# Designing a minibinder for a Bacteroidales STAS-like protein

How does a small helical protein hold on to a surface that is part greasy, part charged and part bare backbone? That is the problem posed by this site on a STAS-like domain-containing protein from Bacteroidales. Its loops and helices mix nonpolar side chains, which favor burial, with polar groups, which need new partners when water is pushed away.

The target sequence, which may be one domain of the protein: MVFTIATDYSIVTGLRHCDVSECSGEDFYHKKLNQAFAEAYQEKDKLTLVLDGVLGGYTPSFLDEAIGNLVYDFGLKTVKQYLEIVSRRESQWLVLINERTYPTWEERRKNGNKPMVTDNHPAWYRLTDEGLVCKVWLQK

The starting minibinder, 63 residues long: MTKKEEKIAEELLKNIPTLVDLGMLKQLRIFIKRYKKILIEYEKEHPDAKKDYEAMKKRHLPN

Here is the predicted structure of the unmutated complex.
């Protein structure tokens, strides 16, 4: 499965959270990335996330929030097994994700430090001990 | 500035060191140009942030 942010979500991306920015990392996660990754997980396929093509690039906080939420909901082991990130023009985004987002959010997940949610979202998938569950998760 | 604008500016200032650490100076120039108006307004109200920001530009974005 291939998901290209620039064509399948938005050619311009914003900041970390919905309360300050359109096309935020929070918005992207809940609107597109969560469902795409859950589908790949259920079908035992890989999700290939293409970062190239976004006009003006990203803020680090956009990528951190989107990928970080994925780590929080699925766990880092599962994310690494089912997600491939492609960034050919700016490979430094892969450095950000591998060296900062992945370890930081896995620690956050282990400590129960929930993501901040700043808008109403439809139900989203989380991998639990009982398997994959889709609901509106409490975030306070 | 509104509280929303201050929240935006504070996030922008946290992203700058990350871009510098990654060596993404072209991306940093695009980022600063995009958010120039908010960054300027924030500097007017926060002299300490202005000093740090100008030092960063002089060090990493000399023209």
């Amino acid at each position: 499965m291939v998901f290209t942010i620039a064509t399948d979500y938005s050619i311009v991306t914003g900041l970390r959270h919905c309360d300050v920015s359109e096309c935020s990392g929070e918005d992207f996660y809940h609107k597109k990335l969560n469902q795409a990754f859950a589908e790949a997980y259920q079908e035992k396929d890989k999700l290939t996330l293409v970062l190239d093509g976004v006009l003006g690039g990203y803020t680090p906080s956009f990528l951190d929030e989107a990928i970080g939420n994925l780590v929080y909901d699925f766990g880092l082991k599962t994310v690494k097994q089912y997600l491939e990130i492609v960034s050919r023009r700016e490979s430094q985004w892969l450095v950000l994700i591998n060296e900062r987002t992945y370890p930081t959010w896995e620690e956050r997940r282990k400590n129960g430090n929930k993501p901040m949610v700043t808008d109403n979202h439809p139900a989203w998938y989380r991998l639990t001990d009982e398997g994959l569950v889709c609901k509106v998760w409490l975030q306070k | 500035m509104t509280k929303k604008e201050e929240k935006i500016a504070e996030e922008l200032l946290k992203n700058i060191p990350t871009l510098v650490d990654l060596g993404m100076l072209k991306q940093l120039r695009i980022f600063i140009k995009r958010y120039k108006k908010i960054l300027i307004e924030y500097e007017k109200e926060h002299p300490d942030a202005k000093k740090d920001y100008e030092a960063m530009k002089k060090r990493h974005l000399p023209n």

All structures and outcomes here are computed, not measured: each change in binding reflects how a structure prediction model scores that variant's interface.

At the start, the binder's first helix runs from target L15, D19 and V20, past P60 and S61, to V95, L96 and R100. A binder loop rests against target W93, and the second helix meets the target loop around G56. Each design makes substitutions in the best sequence so far, called the working design.

Design 1. What does N15M/L19I do in the first helix? Binder N15 touches target P60 and hydrogen-bonds to S61, while binder L19 lies against target P60 and W93. Result: predicted affinity is far lower, and the model cannot place the binder reliably. Methionine cannot reproduce asparagine's hydrogen bonds, a plausible cause, though the branched isoleucine may also fit poorly.

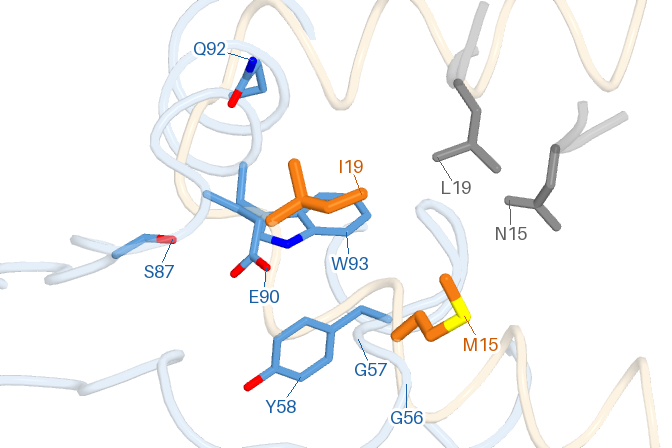
N15M/L19I overlaid on the earlier pose near target G56, Y58 and W93, with old side chains in gray, new ones in orange and target residues in blue. Throughout, dashed lines are the polar contacts of just the one model drawn; a bond that most other predictions lack is treated as absent in the text.

Design 2. How does E11Q/L19E fare? In the first helix, binder E11 touches target L15 and hydrogen-bonds to S61, and binder L19 covers target P60 and W93. Result: the pair is expected to hurt badly. No dependable binding pose emerges. Putting a charge against two largely nonpolar rings is probably costly, although E11Q may contribute.

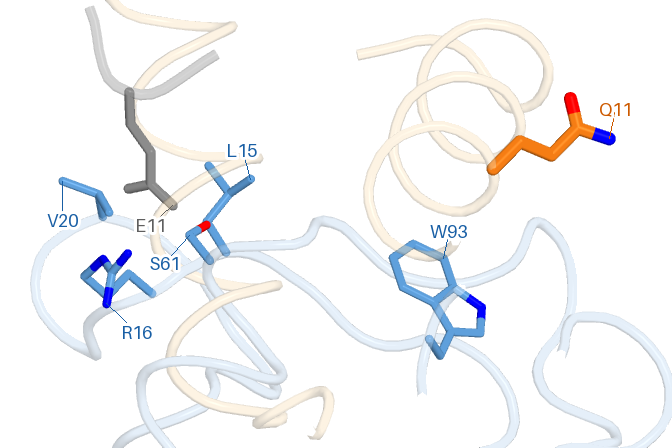
E11Q overlaid on the earlier pose, with target L15, R16 and S61.

Design 3. What follows from D21E/L22F/F31V/K36E? In the first helix, binder D21 forms a salt bridge with target R100, and binder L22 meets target V95 and L96. In the second, binder F31 touches target T59, while binder K36 has no lasting contact. Result: the modelled interface improves, and this becomes the working design. Binder E21 keeps the salt bridge, V31 still touches target T59, and E36 stays free. Binder F22 retains leucine's partners, reaches target R100 and hydrogen-bonds through its backbone to target Q92. Either the larger side chain at 22 or the smaller one at 31 could ease the fit, but this design cannot separate them.

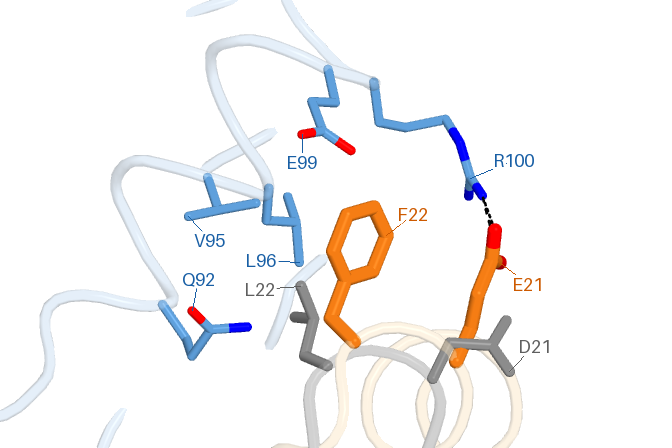
L22F and D21E beside target Q92, V95, L96 and R100.

Design 4. What is the effect of L19H/E21Q/F22A/R34E? Binder L19 touches target P60, binder E21 and F22 engage the target helix carrying R100, and binder R34 hydrogen-bonds to the backbone of target T13. Result: this design is far inferior by the score, and its position on the target is uncertain. Removing a charge pair and much nonpolar surface while reversing another charge probably takes away several supports at once.

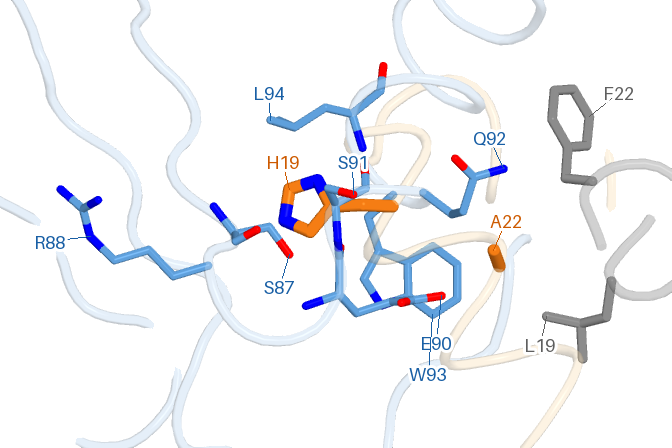
F22A and L19H superimposed on the earlier pose, with target E90, Q92 and W93.

Design 5. Where does E6I/T18V/F22Y/D48K lead? Binder T18 touches target P60 and L96, and binder F22 lies across target V95, L96 and R100. Binder E6 and D48, in the first and third helices, have no regular target partners. Result: predicted affinity is lower. Binder V18 gains contact with target R100 as Y22 loses it, and binder R34 gives up its bond to target T13. Tyrosine's hydroxyl may shift the ring, though the charge changes outside the interface could also matter.

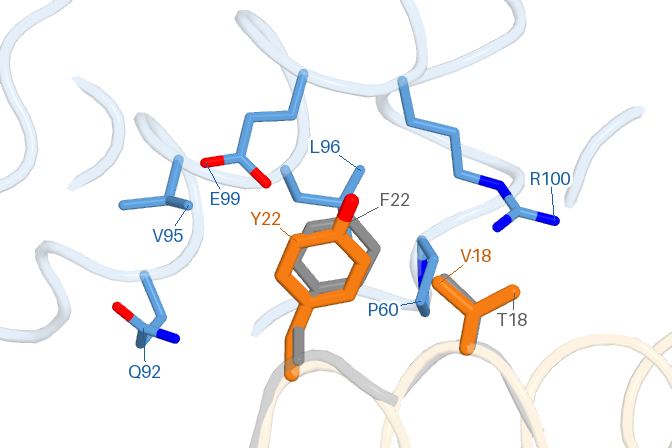
F22Y and T18V with target P60, V95, L96 and R100.

Design 6. What happens when E21D/F22L restores two starting residues? Binder E21 pairs with target R100, beside F22 on the same target helix. Result: the score is essentially unchanged, and the working design stays. Binder D21 makes the salt bridge, and L22 covers target V95 and L96. Both combinations seem to suit this patch, which suggests that the gain in design 3 owes more to F31V/K36E than its new contacts imply.

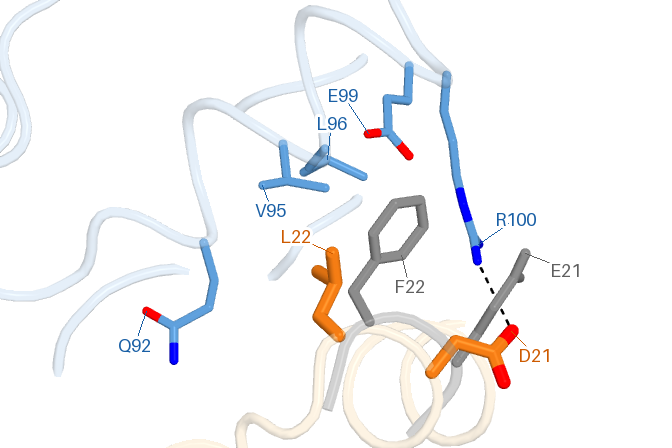
F22L and E21D next to target V95, L96 and R100.

Design 7. How does the binder respond to E11I/E21L/F22M/M24Q? Binder E11 touches target L15, E21 and F22 meet target R100, and M24 in the binder's loop nestles among target E90, Q92 and W93. Result: the modelled interface deteriorates sharply, leaving no trustworthy pose. Leucine cannot form the salt bridge, and glutamine is more polar than the methionine it replaces, so several causes are plausible.

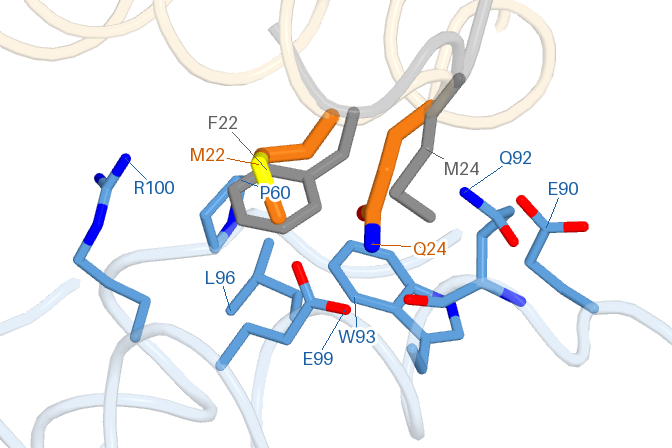
F22M and M24Q overlaid on the earlier pose, near target E90, W93 and L96.

Design 8. What about E11Y/Q27H? Binder E11 rests on target L15. Binder Q27, in the second helix, touches target G57 and W93 and hydrogen-bonds to the backbone of Y58. Result: predicted affinity is much lower, with no clear placement of the binder. A rigid histidine ring may miss backbone groups that glutamine can reach, or tyrosine may crowd the first helix's contact.

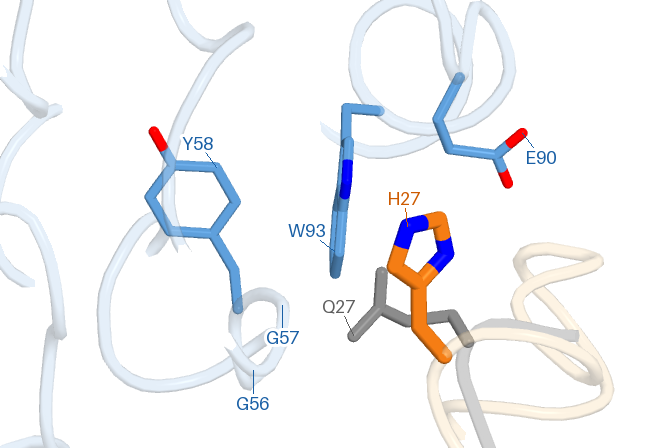
Q27H superimposed on the earlier pose, with target G57, Y58, E90 and W93.

Design 9. How does Q27H behave within I16M/Q27H/E36K/I40K? Of these binder residues, only Q27 consistently touches the target, at G57, Y58 and W93. Result: the set is expected to hurt greatly, and the model settles on no reliable arrangement. Two poor outcomes now cast suspicion on Q27H. Neither isolates it, however, and replacing two isoleucines could disturb the binder's own fold.

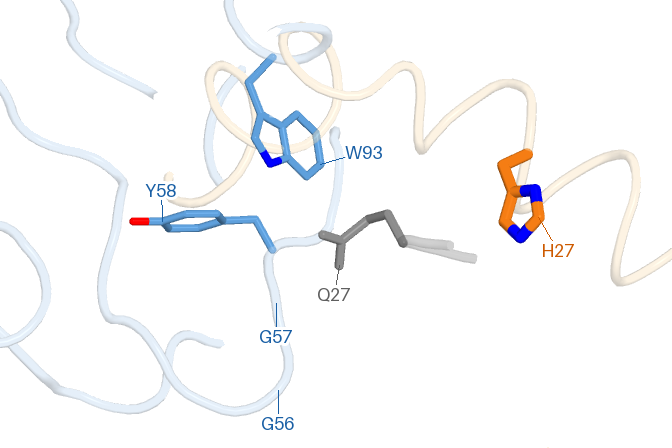
Q27H overlaid on the earlier pose beside target G56, G57, Y58 and W93.

Design 10. What comes of T18N/E21I/F22L/Q27L? Binder T18 touches target P60 and L96, E21 and F22 meet target R100, and Q27 bonds to the backbone of target Y58. Result: by the score it is far inferior, and its pose is unresolved. Leucine at 22 is tolerated in design 6, so likelier causes are the loss of polar groups at 21 and 27, or the asparagine at 18.

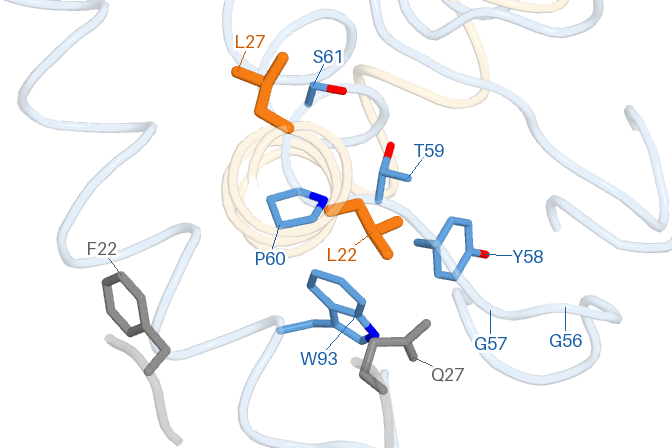
F22L and Q27L placed on the earlier pose, with target G56, Y58, P60 and W93.

Design 11. What does M24L/I30H change? Binder M24 sits against target E90, Q92 and W93, and binder I30, in the second helix, touches target G56. Result: predicted affinity is about the same, so neither substitution is kept. Both new side chains retain the old partners. Leucine appears to be a fair nonpolar stand-in for methionine, and the contact with glycine may demand little specific chemistry.

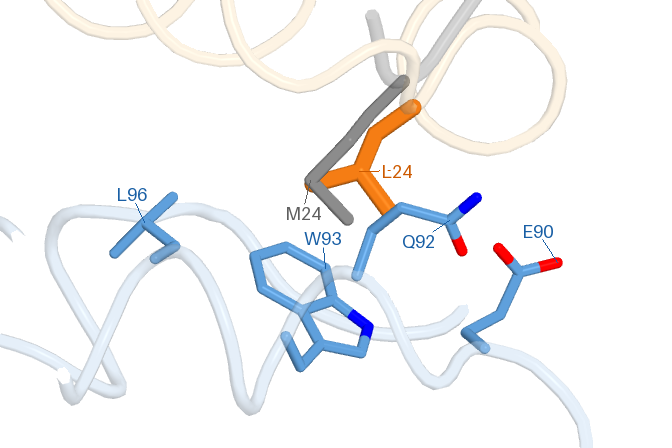
M24L among target E90, Q92, W93 and L96.

Design 12. How does M24I/Y35F compare? Binder M24 contacts target E90, Q92 and W93, while binder Y35, in the second helix, only grazes target T13, G14 and L15. Result: the modelled interface deteriorates greatly. Binder I24 loses target E90, F35 has no lasting contact, and the first helix loses some contacts with target L15, Q92 and L96. Isoleucine branches closer to the backbone than leucine and may distort the loop, but the missing tyrosine hydroxyl could matter too.

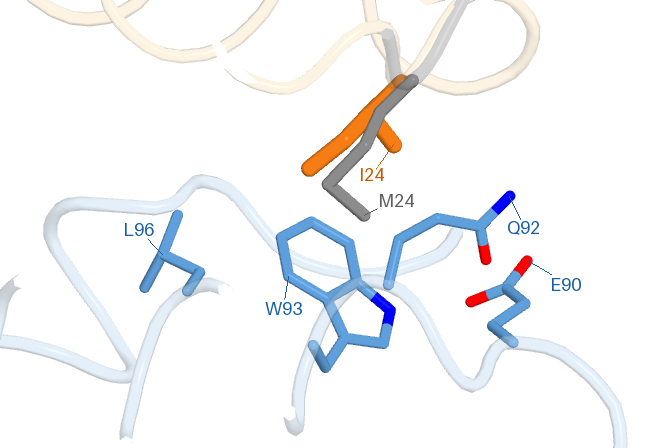
M24I with target E90, Q92, W93 and L96.

Design 13. What happens with K4A/F22N/M24F/Y35Q? Binder K4 touches target V20, F22 covers target V95 and L96, M24 adjoins target W93, and Y35 brushes target L15. Result: predicted affinity is far lower, and no binding mode can be trusted. Asparagine is probably a poor cover for the nonpolar patch, and phenylalanine may be too bulky for the loop, though neither is tested alone.

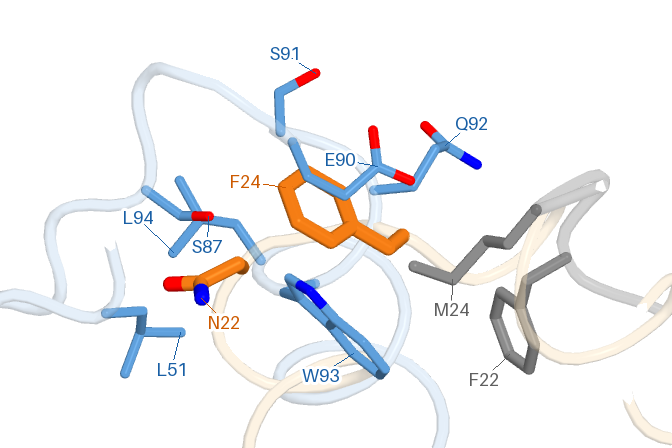
F22N and M24F overlaid on the earlier pose, near target E90, Q92 and W93.

Design 14. What does E41A/E43V do? Both glutamates lie in the binder's second helix, without sustained target contact. Result: the pair is expected to help, and it is carried into the working design. Neither new residue engages the target, but binder E11 now leans on target S61, and binder L19 regains target W93. Those contacts also appear in design 6 without a gain, so they do not explain the outcome by themselves. Reduced negative charge or altered helix packing may act indirectly.

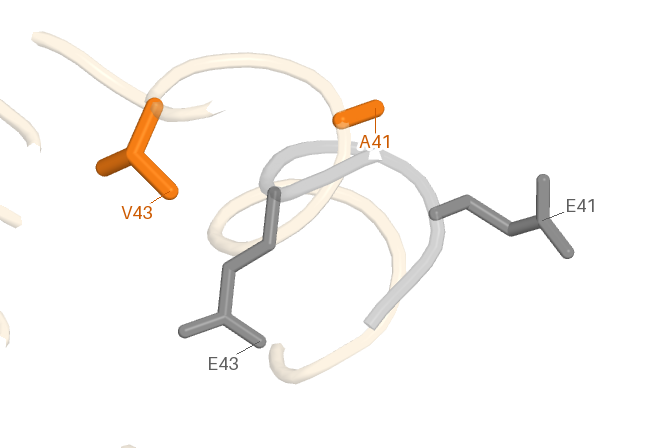
E41A and E43V on the binder, with no target residue close enough to be drawn.

Design 15. How does N15Y/E21R fare? Binder N15 hydrogen-bonds to both the backbone and side chain of target S61, and binder E21 pairs with target R100. Result: it is far inferior by the score, with no credible pose. Arginine would face another positive charge, and tyrosine probably cannot fit where the small amide does; either could be responsible.

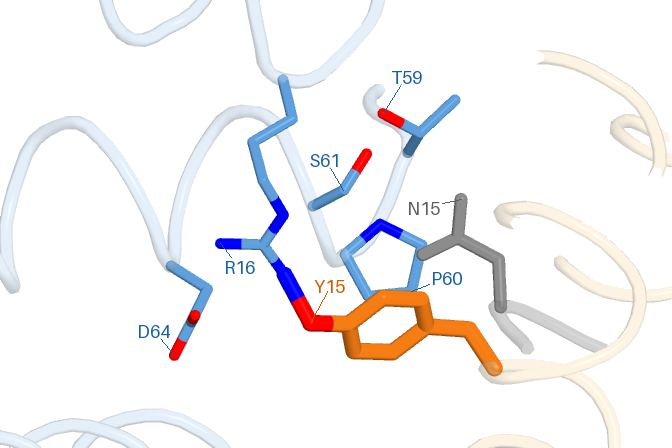
N15Y near target T59, P60, S61 and D64.

Design 16. What follows from T18I/L19F/F22L/V43F? Binder T18, L19 and F22 span the target surface that includes P60, W93, V95 and L96, while binder V43 lies outside the interface. Result: the modelled interface holds about level, and the working design is retained. Binder F19 keeps target P60 and W93, L22 keeps target V95 and L96, and I18 trades target L96 for R100. Binder Q27 loses target Y58 and W93. The patch seems to accept different nonpolar shapes, and those Q27 contacts appear dispensable here.

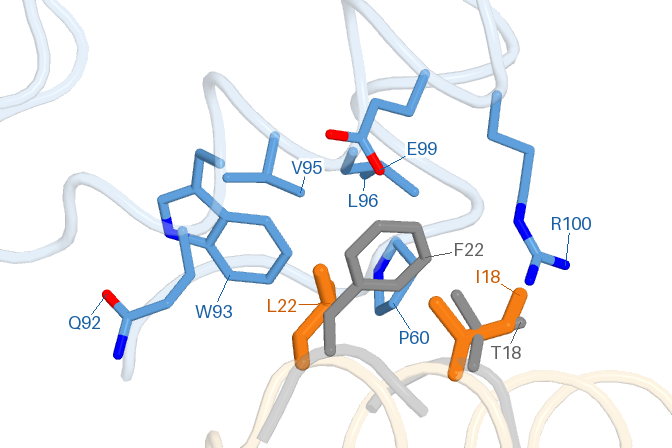
F22L and T18I with target P60, V95, L96 and R100.

Design 17. What is the effect of K4I/I8M/N15I/E21Y along the first helix? Binder K4 and I8 touch target V20, N15 bonds to target S61, and E21 pairs with target R100. Result: predicted affinity is much lower. Binder M8 keeps its partners, but I4 and Y21 only skim the target. Binder I15 lies against target T59, P60 and S61 without hydrogen bonds. Nonpolar contact apparently cannot make up for the lost polar interactions.

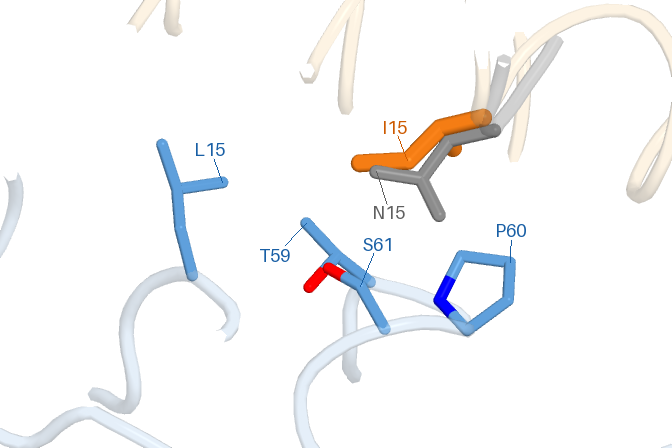
N15I beside target L15, T59, P60 and S61.

Design 18. Where does N15D/Y35A lead? Binder N15 bonds to target S61, and in the working design binder Y35 rests on target L15. Result: these substitutions are expected to hurt. Binder D15 preserves the hydrogen bonds, but A35 no longer reaches the target, and binder E11 loses its bond to target S61. Binder L19 and V31 also lose target W93 and T59, respectively. The missing ring may loosen the fit, or the new negative charge may repel binder E11.

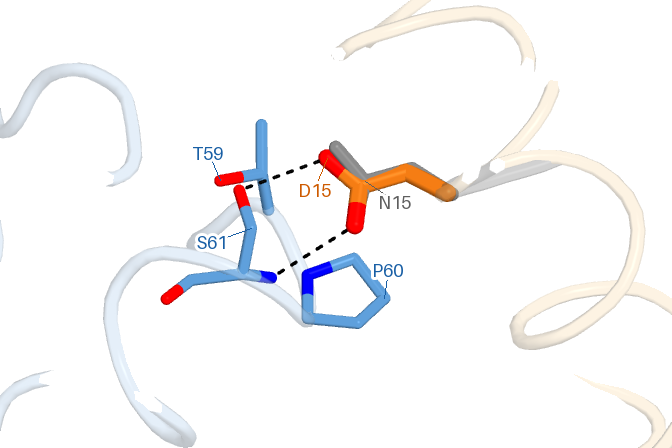
N15D with target T59, P60 and S61.

The best overall is design 14, which carries D21E/L22F/F31V/K36E/E41A/E43V. It is far superior to the start by the score, and its interface is predicted with confidence.

Its sequence: MTKKEEKIAEELLKNIPTLVEFGMLKQLRIVIKRYEKILIAYVKEHPDAKKDYEAMKKRHLPN

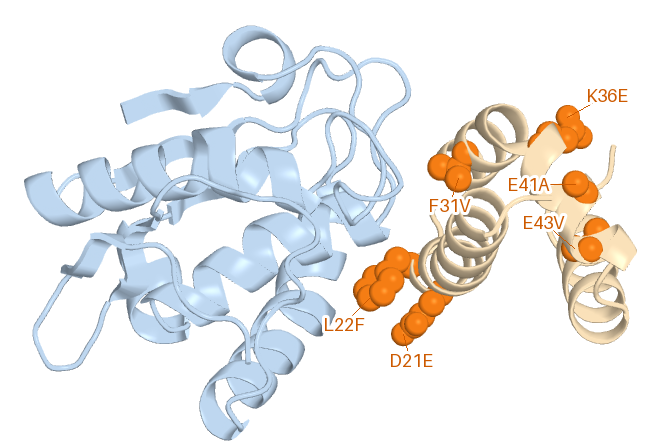
The final complex, with the target in pale blue, the binder in pale orange and side chains that differ from the start as orange spheres.

What does this target want from a binder? The predictions favor a nonpolar center with well-placed polar partners around it. Binder positions 19 and 22 take leucine or phenylalanine over target P60, W93, V95 and L96, while position 24 takes methionine or leucine beside target W93. Around them, the favored designs keep asparagine at 15 for target S61, an acidic residue at 21 for target R100, and glutamine at 27 for the target's loop backbone.

At the edges, the best model pairs binder K7 with target D19, sets binder K4 and I8 on target V20, and has binder E11, R34 and Y35 meet target S61, T13 and L15, respectively. A small valine suffices at binder position 31, and replacing the glutamates at 41 and 43 together is favored even without direct contact.

The predictions disfavor designs with strongly polar residues at 19 or 22, larger hydrophobic ones at 15, no acid at 21, or replacements for Q27 or Y35. Because these substitutions all come in combination, each warning is an inference from the overall pattern.